# Mutating a minibinder against SlyA

The target is the transcriptional regulator SlyA from Alphaproteobacteria.

Target sequence: MKSPFPPDMTDHCMVLKTRRAARAITRRYNTLLKPLGLKSTQAYLLSAIYGNDFKSVSDLAEHLVIERSALTRNLKVLRDAGLITSDNEGRGRAQKVVLTKAGKKIVEKVVPLWTKAQNDLRDELGEREWTRVQAALTAVGNLT

Starting binder sequence: MKERIEELRRRLEEVRRLYRKYGRKDDPARPLYEAARENYERGASALAAGALKAAAFHADFLAMVLRVAEKVLARLAQ

Predicted complex (target, then binder):
Amino acid sequence: MKSPFPPDMTDHCMVLKTRRAARAITRRYNTLLKPLGLKSTQAYLLSAIYGNDFKSVSDLAEHLVIERSALTRNLKVLRDAGLITSDNEGRGRAQKVVLTKAGKKIVEKVVPLWTKAQNDLRDELGEREWTRVQAALTAVGNLT
Amino acid sequence: MKERIEELRRRLEEVRRLYRKYGRKDDPARPLYEAARENYERGASALAAGALKAAAFHADFLAMVLRVAEKVLARLAQ
């Protein structure tokens, strides 16, 4: 045989599998969101701010479980596009991130597209496999 | 689960009523209502098939879509 290691070791690597899965899903969602000029991470950020009352950028970072430098870069893009602003006047040190009117209107367009992306993926996988994948990703995501 | 889906159905019917009354062509109310209706139908179908986890996932999506649709329609009604 040509290798002392079974070829399926790399095919069973959790790091490789999760990276491949993340890239595949991100590409699908980015394609559907392209008419809005958004990437999936940006749409997720806007939707999270729309649905919640975060007290600060730190609070938002904890909610999303995202590296702060990546969050900061995405928030800058959204701020420069006029979709978010800060609500920190008279509130001391905390910066509260809120949607502008334009940001709210974008979220209202994002929600149906995101739902379509979810349902298309569900239809391709089937209900049983969709449910198994969701449960498995939740379990892996909760590992400490 | 039956109780949760029934509550969401009542919210969907109220959204439908408001959309029919205040909705306009080319506003976000129509695609939001259509997304909500589709997720209700998928959740109800999954519940009828005994697929409780699938029904829960669709109920979660429906609840989020309804929250947005309700905000849009409240704005349009004003």
């Amino acid at each position: 045989m040509k290798s002392p290691f079974p070829p399926d070791m790399t095919d069973h690597c959790m790091v490789l599998k999760t990276r491949r899965a993340a890239r595949a899903i991100t590409r699908r969602y980015n394609t559907l969101l392209k008419p809005l000029g958004l990437k999936s991470t940006q749409a997720y950020l806007l939707s999270a701010i729309y649905g919640n009352d975060f007290k600060s950028v730190s609070d938002l970072a904890e909610h999303l479980v995202i590296e702060r430098s990546a969050l900061t870069r995405n928030l800058k893009v959204l701020r420069d596009a006029g979709l978010i602003t800060s609500d920190n006047e008279g509130r001391g040190r905390a910066q509260k991130v809120v949607l502008t009117k334009a940001g709210k209107k974008i979220v209202e367009k994002v929600v149906p597209l995101w739902t379509k992306a979810q349902n298309d993926l569900r239809d391709e996988l089937g209900e049983r496999e969709w449910t198994r994948v969701q449960a498995a990703l939740t379990a892996v995501g909760n590992l400490t | 689960m039956k109780e949760r889906i029934e509550e969401l159905r009542r919210r969907l019917e109220e959204v439908r009523r408001l959309y029919r009354k205040y909705g306009r062509k080319d506003d976000p109310a129509r695609p939001l209502y259509e997304a909500a209706r589709e997720n209700y139908e998928r959740g109800a179908s999954a519940l009828a098939a005994g697929a409780l986890k699938a029904a829960a996932f669709h109920a979660d999506f429906l609840a989020m879509v309804l929250r947005v649709a309700e905000k849009v329609l409240a704005r349009l009604a004003q």

All structures and binding effects described here are computed predictions rather than measurements, and they may be mistaken.

Round 1. The binder mutation A35M weakens predicted binding. In the starting design, A35 sits on the binder's second helix and rests against target P112 and T115. With methionine there, the binder cannot be placed on the target with confidence, so there are no new contacts to interpret. A plausible inference is that the space is too tight for a long side chain. The starting design remains the baseline.

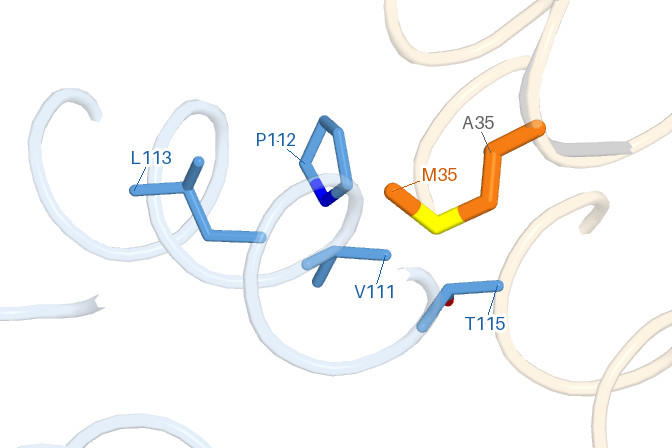
A35M is overlaid on the earlier design's pose near target V111, P112, L113 and T115, with the old side chain in gray, the new one in orange and target residues in blue. Dashes in these pictures mark polar contacts in a single prediction; the discussion ignores those that don't recur across predictions.

Round 2. R67F, on the binder's third helix, increases predicted affinity. The arginine has no stable partner on the target, whereas the phenylalanine lies against target Y50. Pairing two aromatic rings buries nonpolar surface, which probably outweighs the loss of a contact between binder M64 and target V111. R67F enters the baseline.

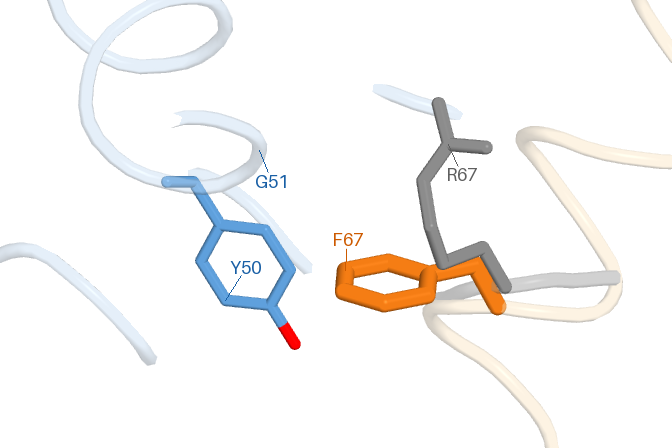
R67F is shown beside target Y50 and G51.

Round 3. F57Y, also on the third helix, leaves the ranking essentially unchanged. Tyrosine preserves the phenylalanine's contact with target W130 and adds a hydrogen bond to target Q118. A polar group must give up bonds to water when it enters an interface, which may explain why the extra bond brings no net benefit. The baseline keeps F57.

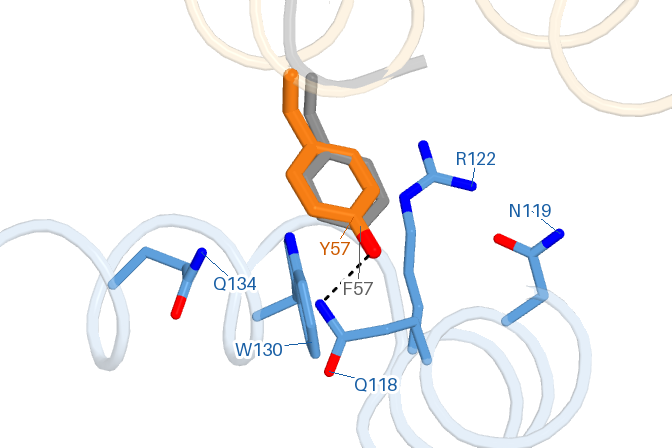
F57Y is shown with target Q118, N119, R122, W130 and Q134.

Round 4. Together, A35L and F67M rank far lower than the baseline. The mutations replace the alanine next to target P112 and T115 and the ring next to target Y50, and no reliable bound arrangement emerges. Crowding at binder position 35 would agree with round 1, but the loss of the aromatic pairing could contribute too. Neither mutation is kept.

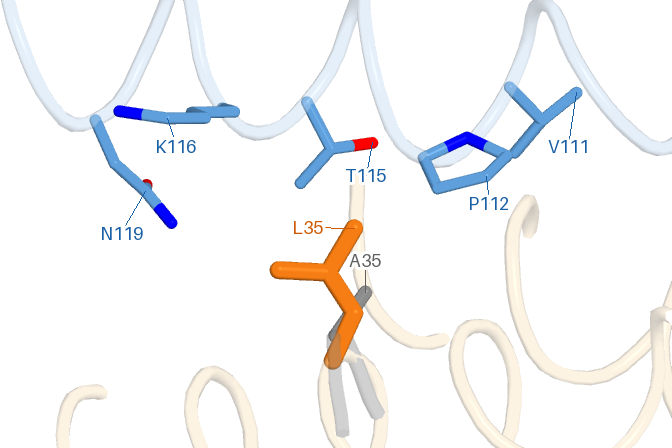
A35L is shown near target V111, P112, T115, K116 and N119.

Round 5. The pair P28T and R42Y, both on the second helix, outperforms the baseline in silico. Threonine touches target E108, as proline did. At binder position 42, tyrosine trades a salt bridge with target D123 for a hydrogen bond, stays against target N119 and also leans on target R122. Elsewhere, binder E38 gains a hydrogen bond to target N119, and binder A54 meets target T131. The gain cannot be assigned to either mutation alone, and both are carried forward.

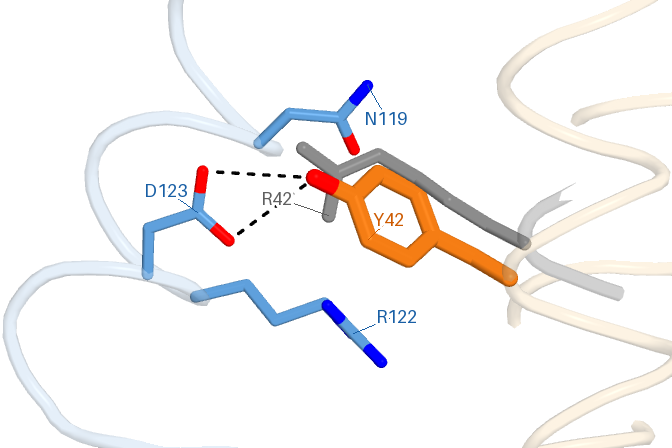
R42Y is shown with target N119, R122 and D123.

Round 6. With F57H, predicted affinity decreases. Phenylalanine fits against target W130 and Q134, while histidine only grazes those residues and target Q118. Since tyrosine is tolerated here, the likely problem is that the smaller, more polar histidine ring offers too little hydrophobic surface. F57 stays.

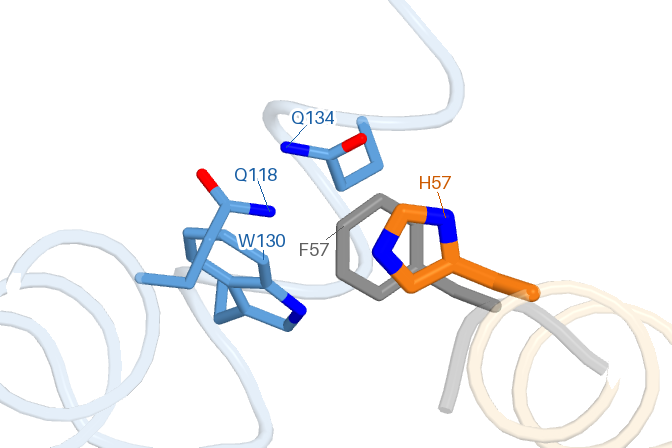
F57H is shown beside target Q118, W130 and Q134.

Round 7. F61Q, in the middle of the third helix, makes predicted binding stronger. The phenylalanine contacts target W114, T115 and Q118. Glutamine keeps the latter two and forms a hydrogen bond to target N119, suggesting that an amide suits this polar stretch. The neighbors adjust as well: binder N39 now bonds to target N119, which binder E38 and Y42 release. Binder F57 reaches target R122, and binder A35 loses target T115. This variant becomes the baseline.

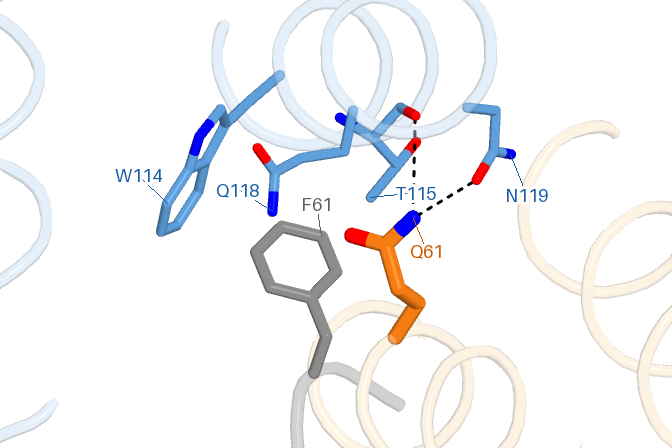
F61Q is shown among target W114, T115, Q118 and N119.

Round 8. Combining N39Q on the second helix with A54W on the third has little effect on predicted affinity. Glutamine retains the asparagine's hydrogen bond to target N119. Where alanine touches only target E127, tryptophan spreads across target R122, G126, E127 and W130. Binder H58 also gains a hydrogen bond to target R122, but binder Q61 loses its hold on target T115 and N119. The gains and losses may cancel, and neither mutation is adopted.

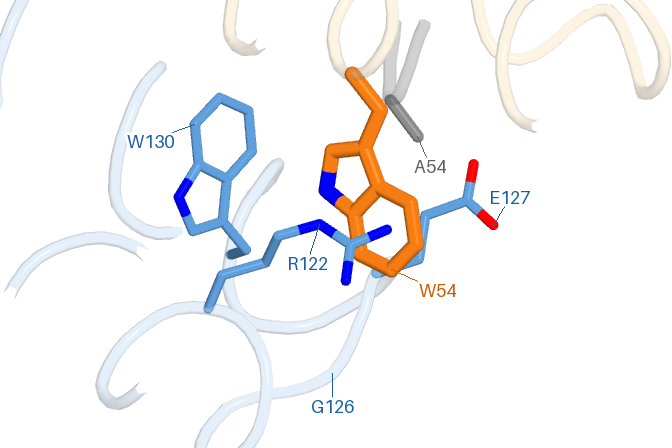
A54W is shown with target R122, G126, E127 and W130.

Round 9. A51M, in the loop between the second and third helices, ranks level with the baseline. Methionine settles against target E127, which alanine scarcely reaches, and binder H58 picks up a hydrogen bond to target R122. A flexible nonpolar chain on a charged residue at the edge of the site probably adds little. A51 is retained.

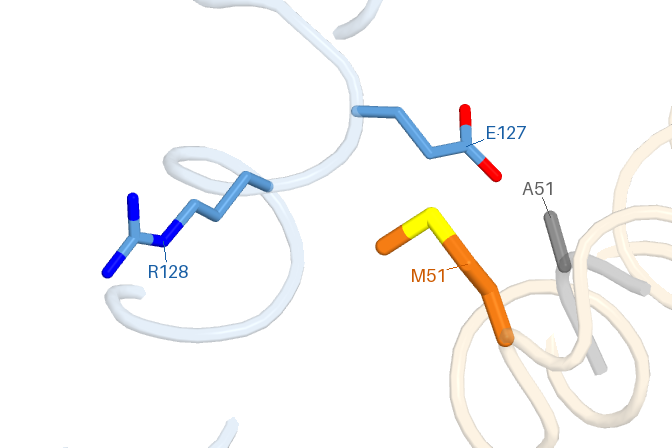
A51M is shown near target E127 and R128.

Round 10. Q61T underperforms in silico. Glutamine lies along target T115 and Q118 and bonds to target N119, but threonine merely brushes target W114 and T115. The links from binder N39 to target N119 and from binder F57 to target R122 also disappear, although binder A35 regains target T115. Threonine is polar, yet it appears too short to do the glutamine's job. The baseline is unchanged.

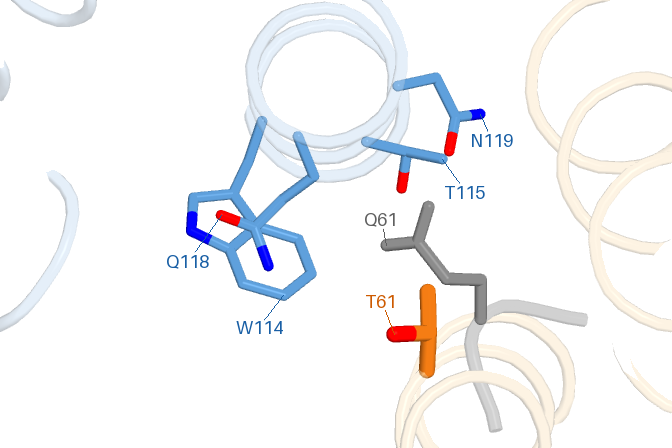
Q61T is shown with target W114, T115, Q118 and N119.

Round 11. Q61A gives weaker predicted binding. Alanine makes no lasting contact with the target, so the glutamine's packing and its hydrogen bond to target N119 are both gone. No other contacts change, which makes this a cleaner indication than round 10 that the glutamine side chain itself matters. Q61 remains.

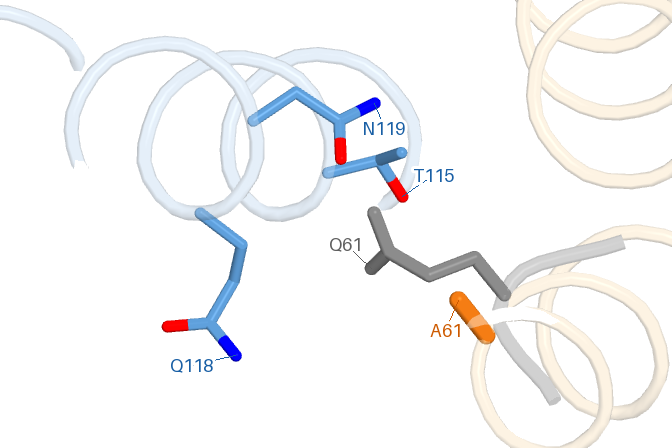
Q61A is shown beside target T115, Q118 and N119.

Round 12. H58S, on the third helix, ranks higher than the baseline. Histidine only skims target N119 and R122, whereas serine forms a hydrogen bond to that arginine. Binder A54 adds a backbone hydrogen bond to it too, and binder Y42 closes in on target N119 and D123. The contacts of binder F57 with target R122 and of binder Q61 with target T115 drop away. Histidine bonds to the same arginine in rounds 8 and 9 without a gain, so serine may help by allowing a closer fit. H58S joins the baseline.

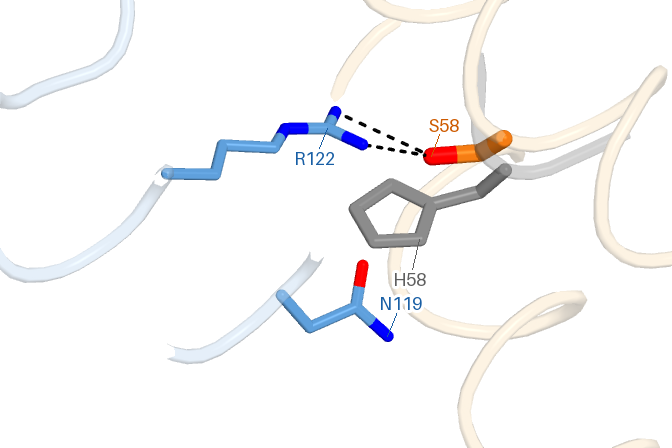
H58S is shown with target N119 and R122.

Round 13. Y42R, which restores the starting residue, increases predicted affinity. Tyrosine touches target N119 and D123 and forms a hydrogen bond to the aspartate. Arginine keeps the first contact and makes a salt bridge with target D123, an attraction that seems to outweigh the nearby positive charge of target R122. Binder Q61 regains target T115 while losing target W114 and a hydrogen bond to target Q118, and binder F57 leaves target T131. The gain in round 5 may therefore have come from P28T, or the preference at position 42 may have shifted as its neighbors changed. R42 is carried forward.

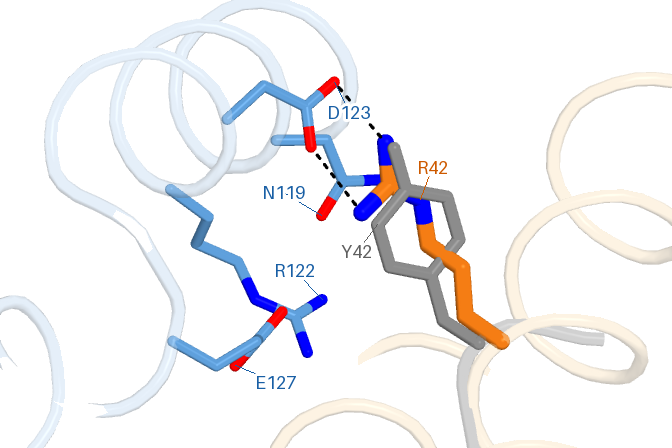
Y42R is shown near target N119, R122, D123 and E127.

Round 14. R42H lowers predicted affinity. The salt bridge with target D123 vanishes, leaving only a faint contact with target N119. Histidine is shorter than arginine and mostly uncharged at neutral pH, so this result and the previous one suggest that reach and positive charge are useful here. The baseline keeps R42.

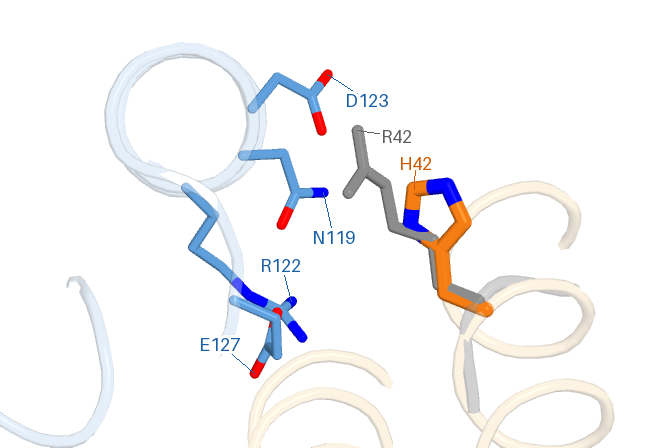
R42H is shown with target N119, R122, D123 and E127.

Round 15. F57L performs on a par with the baseline in silico. Phenylalanine touches target Q118, R122 and W130, while leucine sits against target W130, T131 and Q134. Binder Q61 exchanges target T115 for a contact with target W114 and a hydrogen bond to target Q118. An aromatic ring seems unnecessary at position 57, provided a sizeable hydrophobic group still meets target W130. F57 is retained.

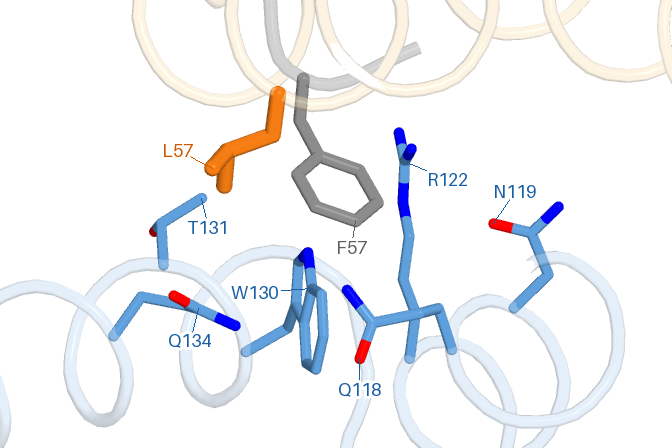
F57L is shown among target Q118, N119, R122, W130, T131 and Q134.

Round 16. With V72H, toward the end of the third helix, predicted binding holds steady. Both side chains rest against target E108, and histidine adds a hydrogen bond to it. As in round 3, competition from water may leave the new bond with little net value. V72 stays in the baseline.

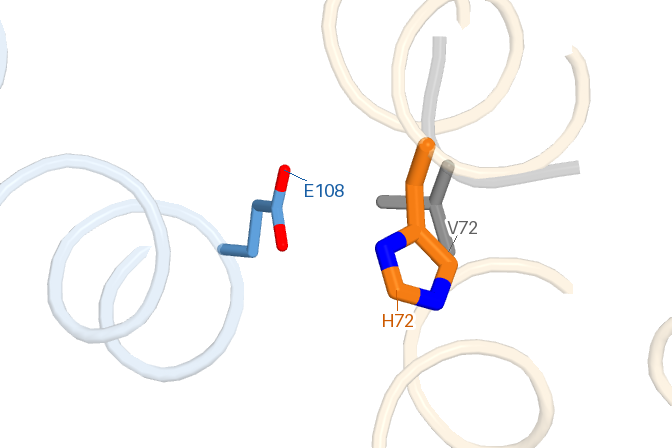
V72H is shown beside target E108.

Round 17. A54G makes no appreciable difference to the ranking. Alanine contacts target E127, whereas glycine is only marginally in touch with target R122 and E127. The methyl group apparently contributes little, in keeping with the neutral result when tryptophan occupies this position in round 8. The mutation is not kept.

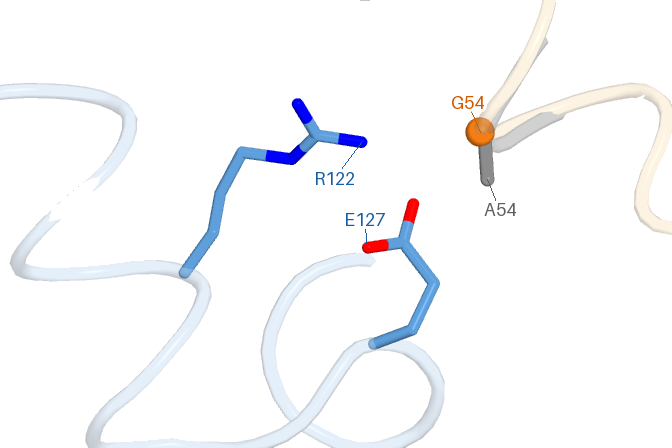
A54G is shown with target R122 and E127.

Round 18. P31K, early in the second helix, leaves predicted affinity about where it was. Lysine lies against target P112 just as proline does. Its hydrocarbon stem can probably supply a similar nonpolar surface, and its charge finds no partner on the target. The baseline keeps P31.

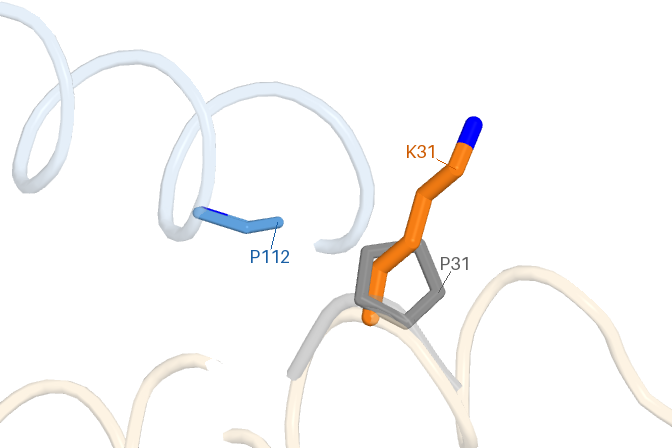
P31K is shown next to target P112.

The best design overall is the baseline reached in round 13, which ranks far higher than the start and has a confidently predicted interface. It differs from the starting binder by P28T, H58S, F61Q and R67F.

Final binder sequence: MKERIEELRRRLEEVRRLYRKYGRKDDTARPLYEAARENYERGASALAAGALKAAAFSADQLAMVLFVAEKVLARLAQ

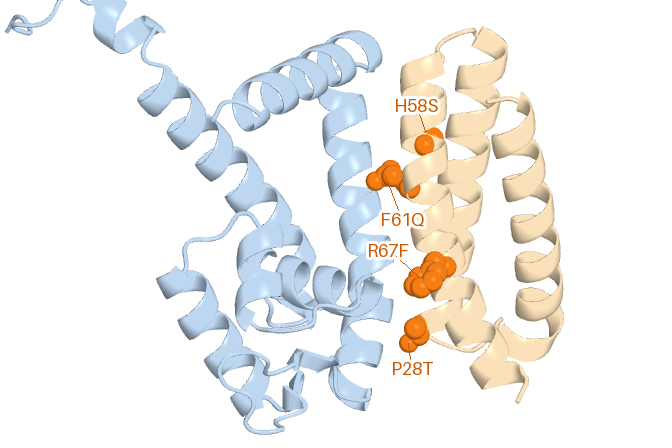
The whole final complex is shown with the target in pale blue, the binder in pale orange and the side chains that differ from the start as orange spheres.

Against SlyA, the predictions favor a binder whose second and third helices present a polar center flanked by hydrophobic packing. In the center, binder Q61 and N39 offer amides to target N119, a small serine at binder position 58 bonds to target R122, and a long, positive arginine at binder position 42 pairs with target D123. Single mutations support the choices at positions 42, 58 and 61.

On one flank, the predictions favor a large hydrophobic side chain at binder position 57 against target W130, with phenylalanine, tyrosine and leucine serving about equally. On the other, they favor phenylalanine at binder position 67 against target Y50, which binder V68 and K71 also touch. Binder P31, L32, A35 and V65 cover the patch formed by target V111 and P112. Binder T28, V68 and V72 surround target E108, and binder R75 forms a salt bridge with it, though several of these supporting positions are untested.

The predictions argue against bulk at binder position 35, short side chains in place of Q61, and histidine at position 42 or 57. They are largely indifferent to the substitutions tried at positions 31, 51, 54 and 72, where even an added contact or hydrogen bond is not enough to raise predicted affinity.